# Designing a minibinder around a methionine on an archaeal kinase

Let's begin with a methionine. It sat on a target helix among hydrophobic neighbours and acidic side chains, offering a binder a greasy patch with a negative rim. The target was a putative adenylate kinase from Heimdallarchaeum.

Target sequence: MKKAIIITGTPGTGKTTLAKKLEGDGYLVVNITNLVREKELYETYDKKLDTLIVDEEKLEKELIKLIEANKNKFPLVLDSHLVEIPKDFLFHCFVLRCSIKNLILRLKERDYKQRKIDENVEAEIMEVVLTDMLDLYSPEKVTVINTDGDIEESYKKMKEKIESLLNIDSN

Starting minibinder, 77 residues: SEEERIEREARENIEAVHELLREFFREYEDFFDDDDDDDDDDDDRREALYDRFRARFRDARQQYRRSYNILNRNRIR

Structure prediction before any mutation:
């Protein structure tokens, strides 16, 4: 299928966990951070922030190439807090959300320094990822998945939405 | 330069939102500083705290988002 599912959300909301569950169910998953590093899709490394600055045009071109090359019967899965593709390539966008308490706990488990934890919690309160996706895509293409509870229930909700959309296309 | 002016304005907008968030986090930390781990009543109290700040967060989000994106565009987090 020449379309992609975006799994996005603030770091710590459970994107990679749900993406791995989809991979176990036969989806092909692209982790954007790994792709950026492997294909050198960045302009520079910011020493002050200790992070890569992604080259937006190179990344978009590479993602379109991967989507058009997708021979899997399922949409390509894009796992990132930092991903945009043209609307015509979007199958559906899932924005993962969680409580501030859980976000802090999960980011501490990743050994994030307090400054990095504060920054991501702030971005979550301000709904940066959600509002970016709603502005870029139509609301019917964006589904919020809460990950505070049992992650299996979150995955079940995600799969039910995907399967519903696949059945519409088949009909 | 124009780039320096744009970034300065973005930082100023972020600072204004930081004052709001400091107020929120002071109350948030006071709720959970000591012994109240994983209590359902704590979740209700957190939701009530969010409700008190809801309109102010809504009003801040558009300004914050534009400024955040200027300062952090394409940065892996």
């Amino acid at each position: 299928m020449k379309k992609a599912i975006i799994i996005t959300g603030t770091p710590g909301t459970g994107k990679t966990t749900l993406a791995k569950k989809l991979e176990g169910d036969g989806y092909l998953v692209v982790n954007i951070t790994n792709l950026v590093r492997e294909k050198e899709l960045y302009e520079t490394y910011d020493k002050k922030l200790d992070t890569l600055i992604v080259d937006e045009e190179k990344l978009e071109k590479e993602l379109i190439k991967l989507i058009e090359a997708n021979k899997n019967k399922f949409p390509l899965v894009l796992d990132s807090h930092l991903v945009e593709i043209p609307k015509d390539f979007l199958f559906h966008c899932f924005v993962l959300r969680c409580s501030i308490k859980n976000l802090i706990l999960r980011l501490k488990e990743r050994d994030y320094k307090q400054r990095k934890i504060d920054e991501n919690v702030e971005a979550e309160i301000m709904e940066v990822v959600l509002t970016d996706m709603l502005d870029l895509y139509s609301p019917e293409k964006v589904t919020v998945i809460n990950t505070d509870g049992d992650i299996e229930e979150s995955y079940k909700k995600m799969k039910e939405k995907i399967e519903s959309l696949l059945n519409i296309d088949s009909n | 330069s124009e780039e320096e002016r744009i970034e300065r304005e973005a930082r100023e907008n972020i600072e204004a939102v930081h004052e709001l968030l400091r107020e929120f986090f002071r109350e948030y930390e006071d709720f959970f500083d000591d012994d109240d781990d994983d209590d359902d009543d704590d979740d209700d109290r957190r939701e009530a705290l969010y409700d008190r700040f809801r309109a102010r967060f809504r009003d801040a989000r558009q300004q914050y988002r534009r400024s955040y994106n200027i300062l952090n565009r394409n940065r892996i987090r």

The structures and binding effects I'll describe were all computed, and none was measured in a laboratory.

That methionine was M126. The binder's helices 1 and 3 lay against it and the nearby E122, I125 and V128, while the binder's tail ran alongside the target strand bearing L52 and V54. A script chose the changes, and each variant was compared with the best design so far, which I'll call the reference.

## The helices facing M126

The first variant, R61N/Y64K, was predicted to bind far more weakly. On binder helix 3, R61 had formed a salt bridge with the target's E127, Y64 had hydrogen-bonded to E122, and both had leaned on M126. The variant had no reliable placement on the target, so I can't say which contacts mattered, and the starting design remained the reference.

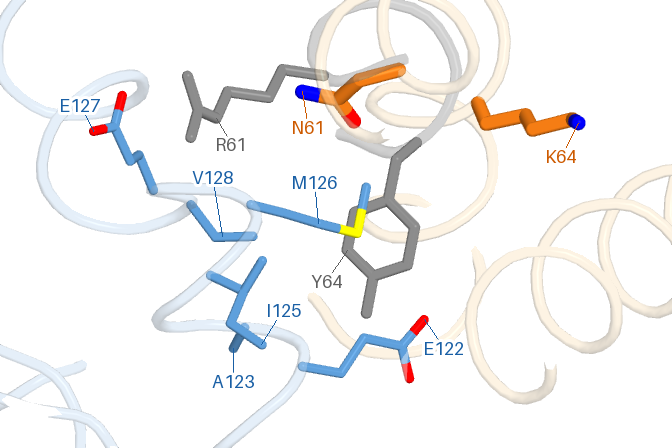
R61N/Y64K near target E122, M126 and E127, with old side chains in gray, new ones in orange and target residues in blue. Throughout, dashed lines are the polar contacts of just the one model drawn; the text counts only contacts that most of the models share.

With L21V/N69L, computed binding went up, and this became the reference. Valine on helix 1 kept the leucine's contacts with target E122 and I125. On helix 3, N69 had hydrogen-bonded to target D132, whereas L69 nestled against L82, V128 and D132. That nonpolar contact may have helped, but the binder also shifted, bringing its E15 and H18 to the target's R115.

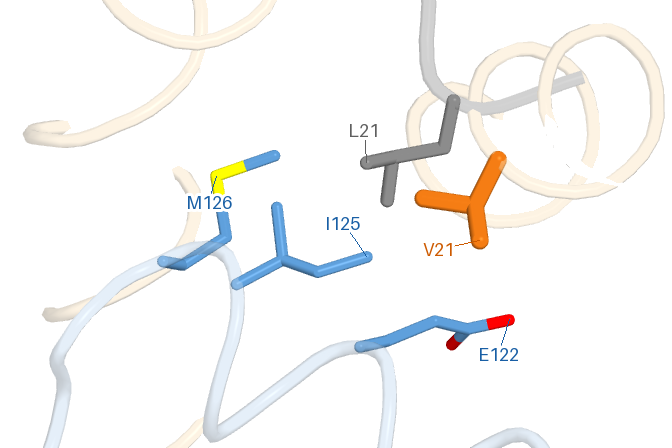
L21V beside target E122, I125 and M126.

Y64W/N74K was predicted to be severely damaging and was dropped. Binder Y64 had rested on target E122, A123, M126 and V128, while N74, in the tail, had hydrogen-bonded to E56 and the backbone of V54. Tryptophan may have been too bulky, or lysine may have unsettled the tail; no dependable complex emerged to tell us.

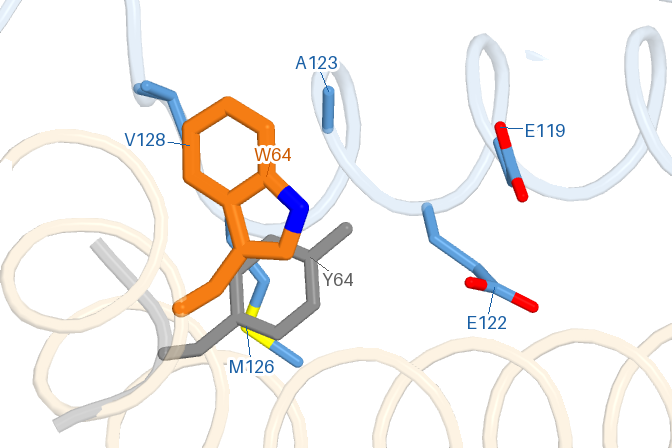
Y64W laid onto the earlier design's pose, among target E119, E122, A123, M126 and V128.

## The acidic rim and the patch beside it

For R46L/R65E, computed binding went down, so the reference stood. Binder position 46 had no lasting target contact either way. On helix 3, glutamate still touched target V128 and T131, but it lacked the arginine's hydrogen bond to T131 and brought a negative charge close to D132 and D135. Repulsion seems the likeliest explanation.

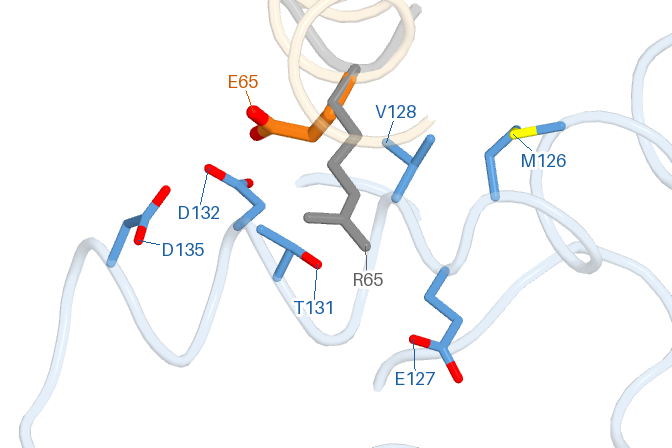
R65E near target T131, D132 and D135.

V21I/L69Q was predicted to bind more weakly and was set aside. The binder's I21 touched target E122 but no longer I125. Q69 hydrogen-bonded to D132, much as the original asparagine had, and gave up the leucine's packing. The binder moved and lost its links to R115. This fitted a preference for a nonpolar residue at 69, though position 21 had again changed with it.

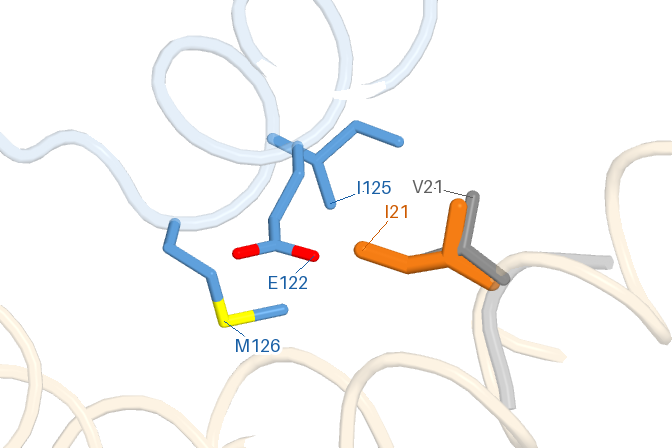
V21I beside target E122, I125 and M126.

R65K, on its own, was predicted to bind more tightly and was carried forward. Lysine kept the packing against target V128 and T131 and traded a hydrogen bond with T131 for a salt bridge with D135. The charge was unchanged, so I infer that lysine placed it better in this design.

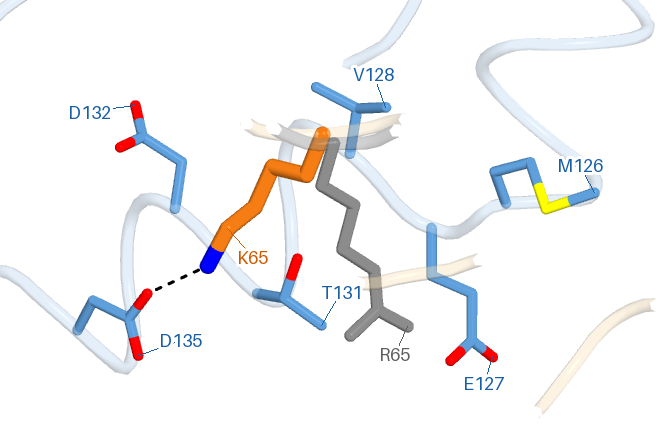
R65K near target V128, T131, D132 and D135.

## Helix 1, the end of helix 3 and the tail

Computed binding fell steeply with V17F, which was not kept. Valine on helix 1 had touched target M126, and phenylalanine reached E122 as well. But the binder's V21 and F57 lost I125, and its F25 lost V121. Perhaps the large ring crowded a place suited to a small side chain.

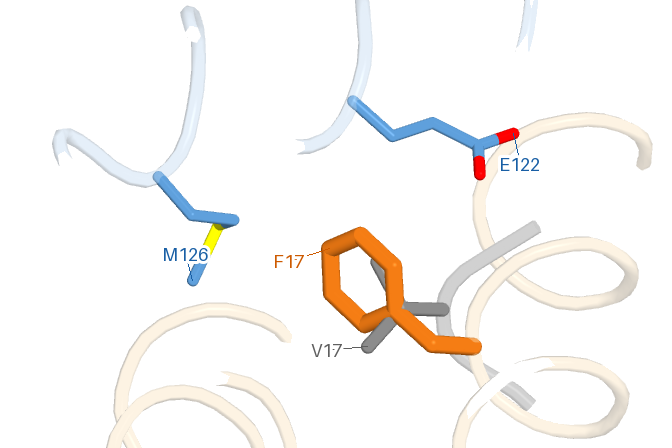
V17F beside target E122 and M126.

Y68L/I76L was predicted to be tolerated, with binding about the same, and the reference stayed. Binder Y68 had hydrogen-bonded to target H81 and packed against H81, A123 and V128; leucine merely grazed V128. In the tail, L76 kept V36 and V54, lost T33 and L52, and moved its backbone hydrogen bond from L52 to T51. The binder shifted and found contacts elsewhere, which may have compensated.

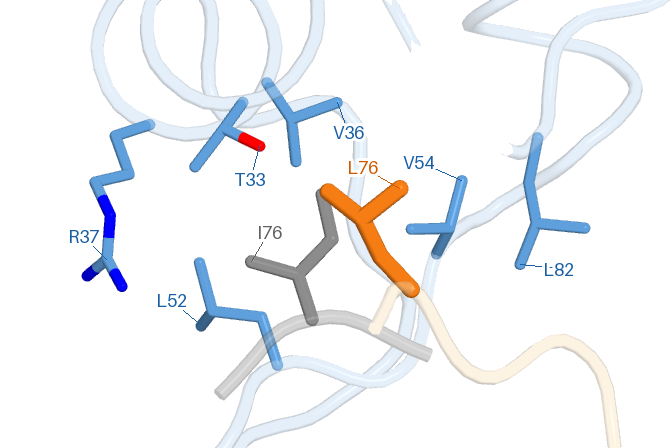
I76L near target T33, V36, L52 and V54.

H18K/F32Y lowered computed binding and was discarded. On helix 1, H18 had fitted against target R115, D118 and E122, hydrogen-bonding to R115 and E122. Lysine offered only a salt bridge with E122. Meanwhile, Y32 lost the phenylalanine's hold on target K101 and I104. Either loss could have outweighed the new charge pair.

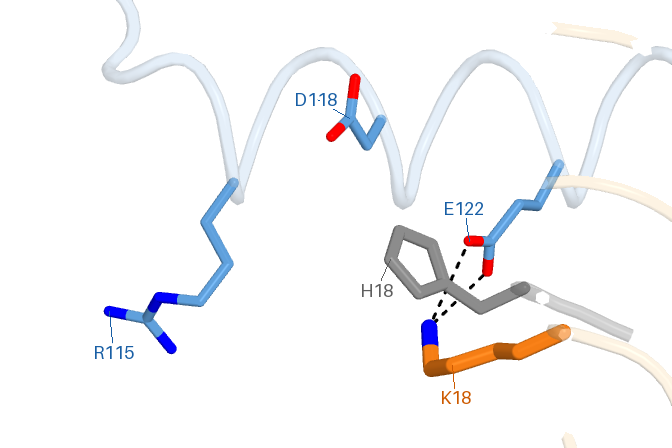
H18K near target R115, D118 and E122.

D33E/Y68F was predicted to be damaging, leaving the reference in place. Binder loop position 33 made no sustained target contact with either side chain. Phenylalanine at 68 stayed on target A123 and V128 but, lacking a hydroxyl, lost H81. It's tempting to blame that, yet the leucine variant had also lost H81 without a predicted cost, so this bond alone couldn't explain the result.

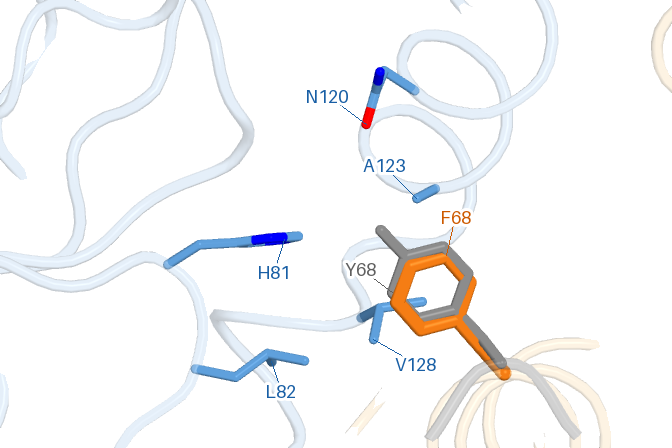
Y68F near target H81, A123 and V128.

## Around M126 and E127

E15D/R61Q left computed binding essentially unchanged and was not adopted. Aspartate on helix 1 preserved the salt bridge with target R115. Glutamine on helix 3 still packed against M126 and hydrogen-bonded to its backbone, but lost the arginine's bonds to E127 and the I125 backbone. The E127 salt bridge therefore looked dispensable.

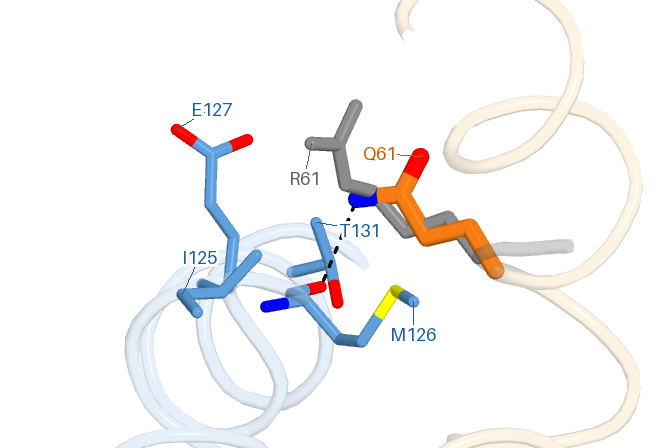
R61Q beside target I125, M126 and E127.

D33S/R61V was predicted to be advantageous and became the reference. Binder position 33 still had no persistent contact, and valine at 61 gave up all the arginine's polar bonds, keeping just the packing on target M126. Elsewhere, binder R11 paired with target E119, and binder Y50 settled onto I100 and I125, although V21 and F57 let go of I125. A compact side chain may have allowed a better overall fit, but the two changes were never separated.

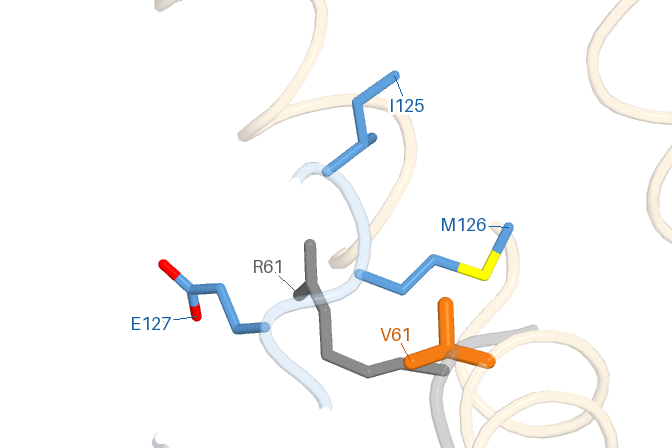
R61V beside target I125, M126 and E127.

With D43I/K65R, predicted binding held about level, and the reference was retained. Binder position 43 only brushed target K101, before and after. Arginine at 65 kept V128 and T131 but exchanged the lysine's salt bridge with D135 for one with E127. Apparently either positive residue could find an acidic partner, and lysine's earlier advantage may have depended on its surroundings.

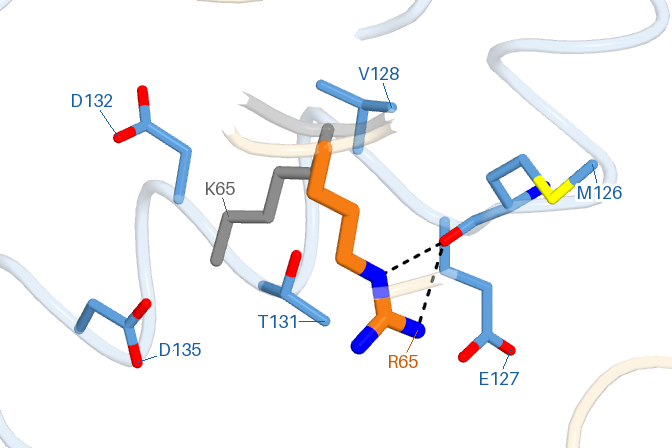
K65R near target E127, T131 and D135.

## The surfaces around H81 and E122

Y68V/R73I was predicted to bind much more weakly and was rejected. Binder Y68 had by now hydrogen-bonded to target H81 and N120, while R73, in the tail, had touched L82 and formed salt bridges with E84 and D132. Neither replacement could offer those side-chain bonds, which may explain the drop, but the variant's position on the target was too uncertain to check.

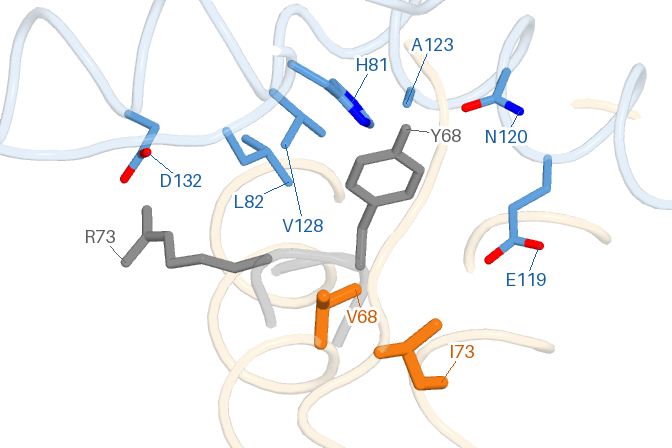
Y68V/R73I laid onto the earlier design's pose, near target H81, L82, N120 and D132.

For H18N/L71K, computed binding dropped sharply, and the reference stood. Binder H18 had lain against target D118 and E122, hydrogen-bonding to the latter, while L71 on helix 3 had scarcely reached E119. The model found no convincing complex. Losing the histidine ring was a plausible cause, though L71K could also have contributed.

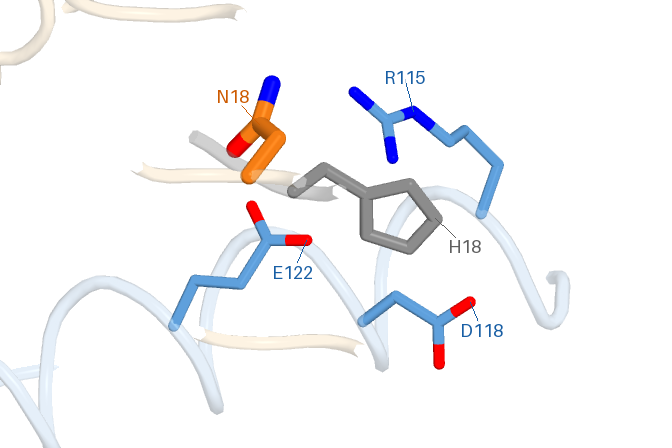
H18N near target R115, D118 and E122.

## What this target wants

The best design overall carried L21V/D33S/R61V/R65K/N69L. It had a confidently modelled interface and was predicted to bind far more tightly than the starting design.

Final sequence: SEEERIEREARENIEAVHELVREFFREYEDFFSDDDDDDDDDDDRREALYDRFRARFRDAVQQYKRSYLILNRNRIR

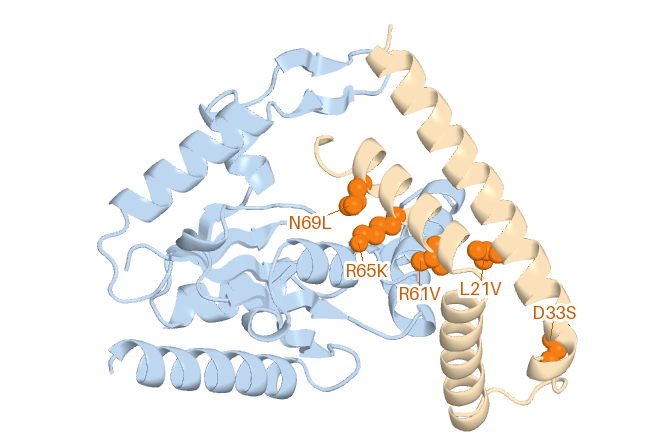
The final complex, with the target in pale blue, the binder in pale orange and side chains that differ from the start as orange spheres.

So what did the predictions favor? Around the target's M126, they favored compact nonpolar side chains, with valine at binder positions 17, 21 and 61, alongside tyrosine at 64. Leucine at 69 suited the target's L82 and V128, and a positive residue at 65, lysine in the best design, suited the acidic rim. Histidine at 18 faced E122, and an acidic residue at 15 paired with R115. Tyrosine at 68 reached H81, although leucine was tolerated there together with I76L. In the tail, R73 met E84 and D132, while N74 and I76 paired with the target's strand through their backbones.

The predictions argued against a bulky ring at binder position 17 and a negative charge at 65. Most changes came in pairs, so the remaining cautions are softer: avoid replacing H18 or Y64, removing Y68 and R73 together, or trading the packing of L69 for a hydrogen bond.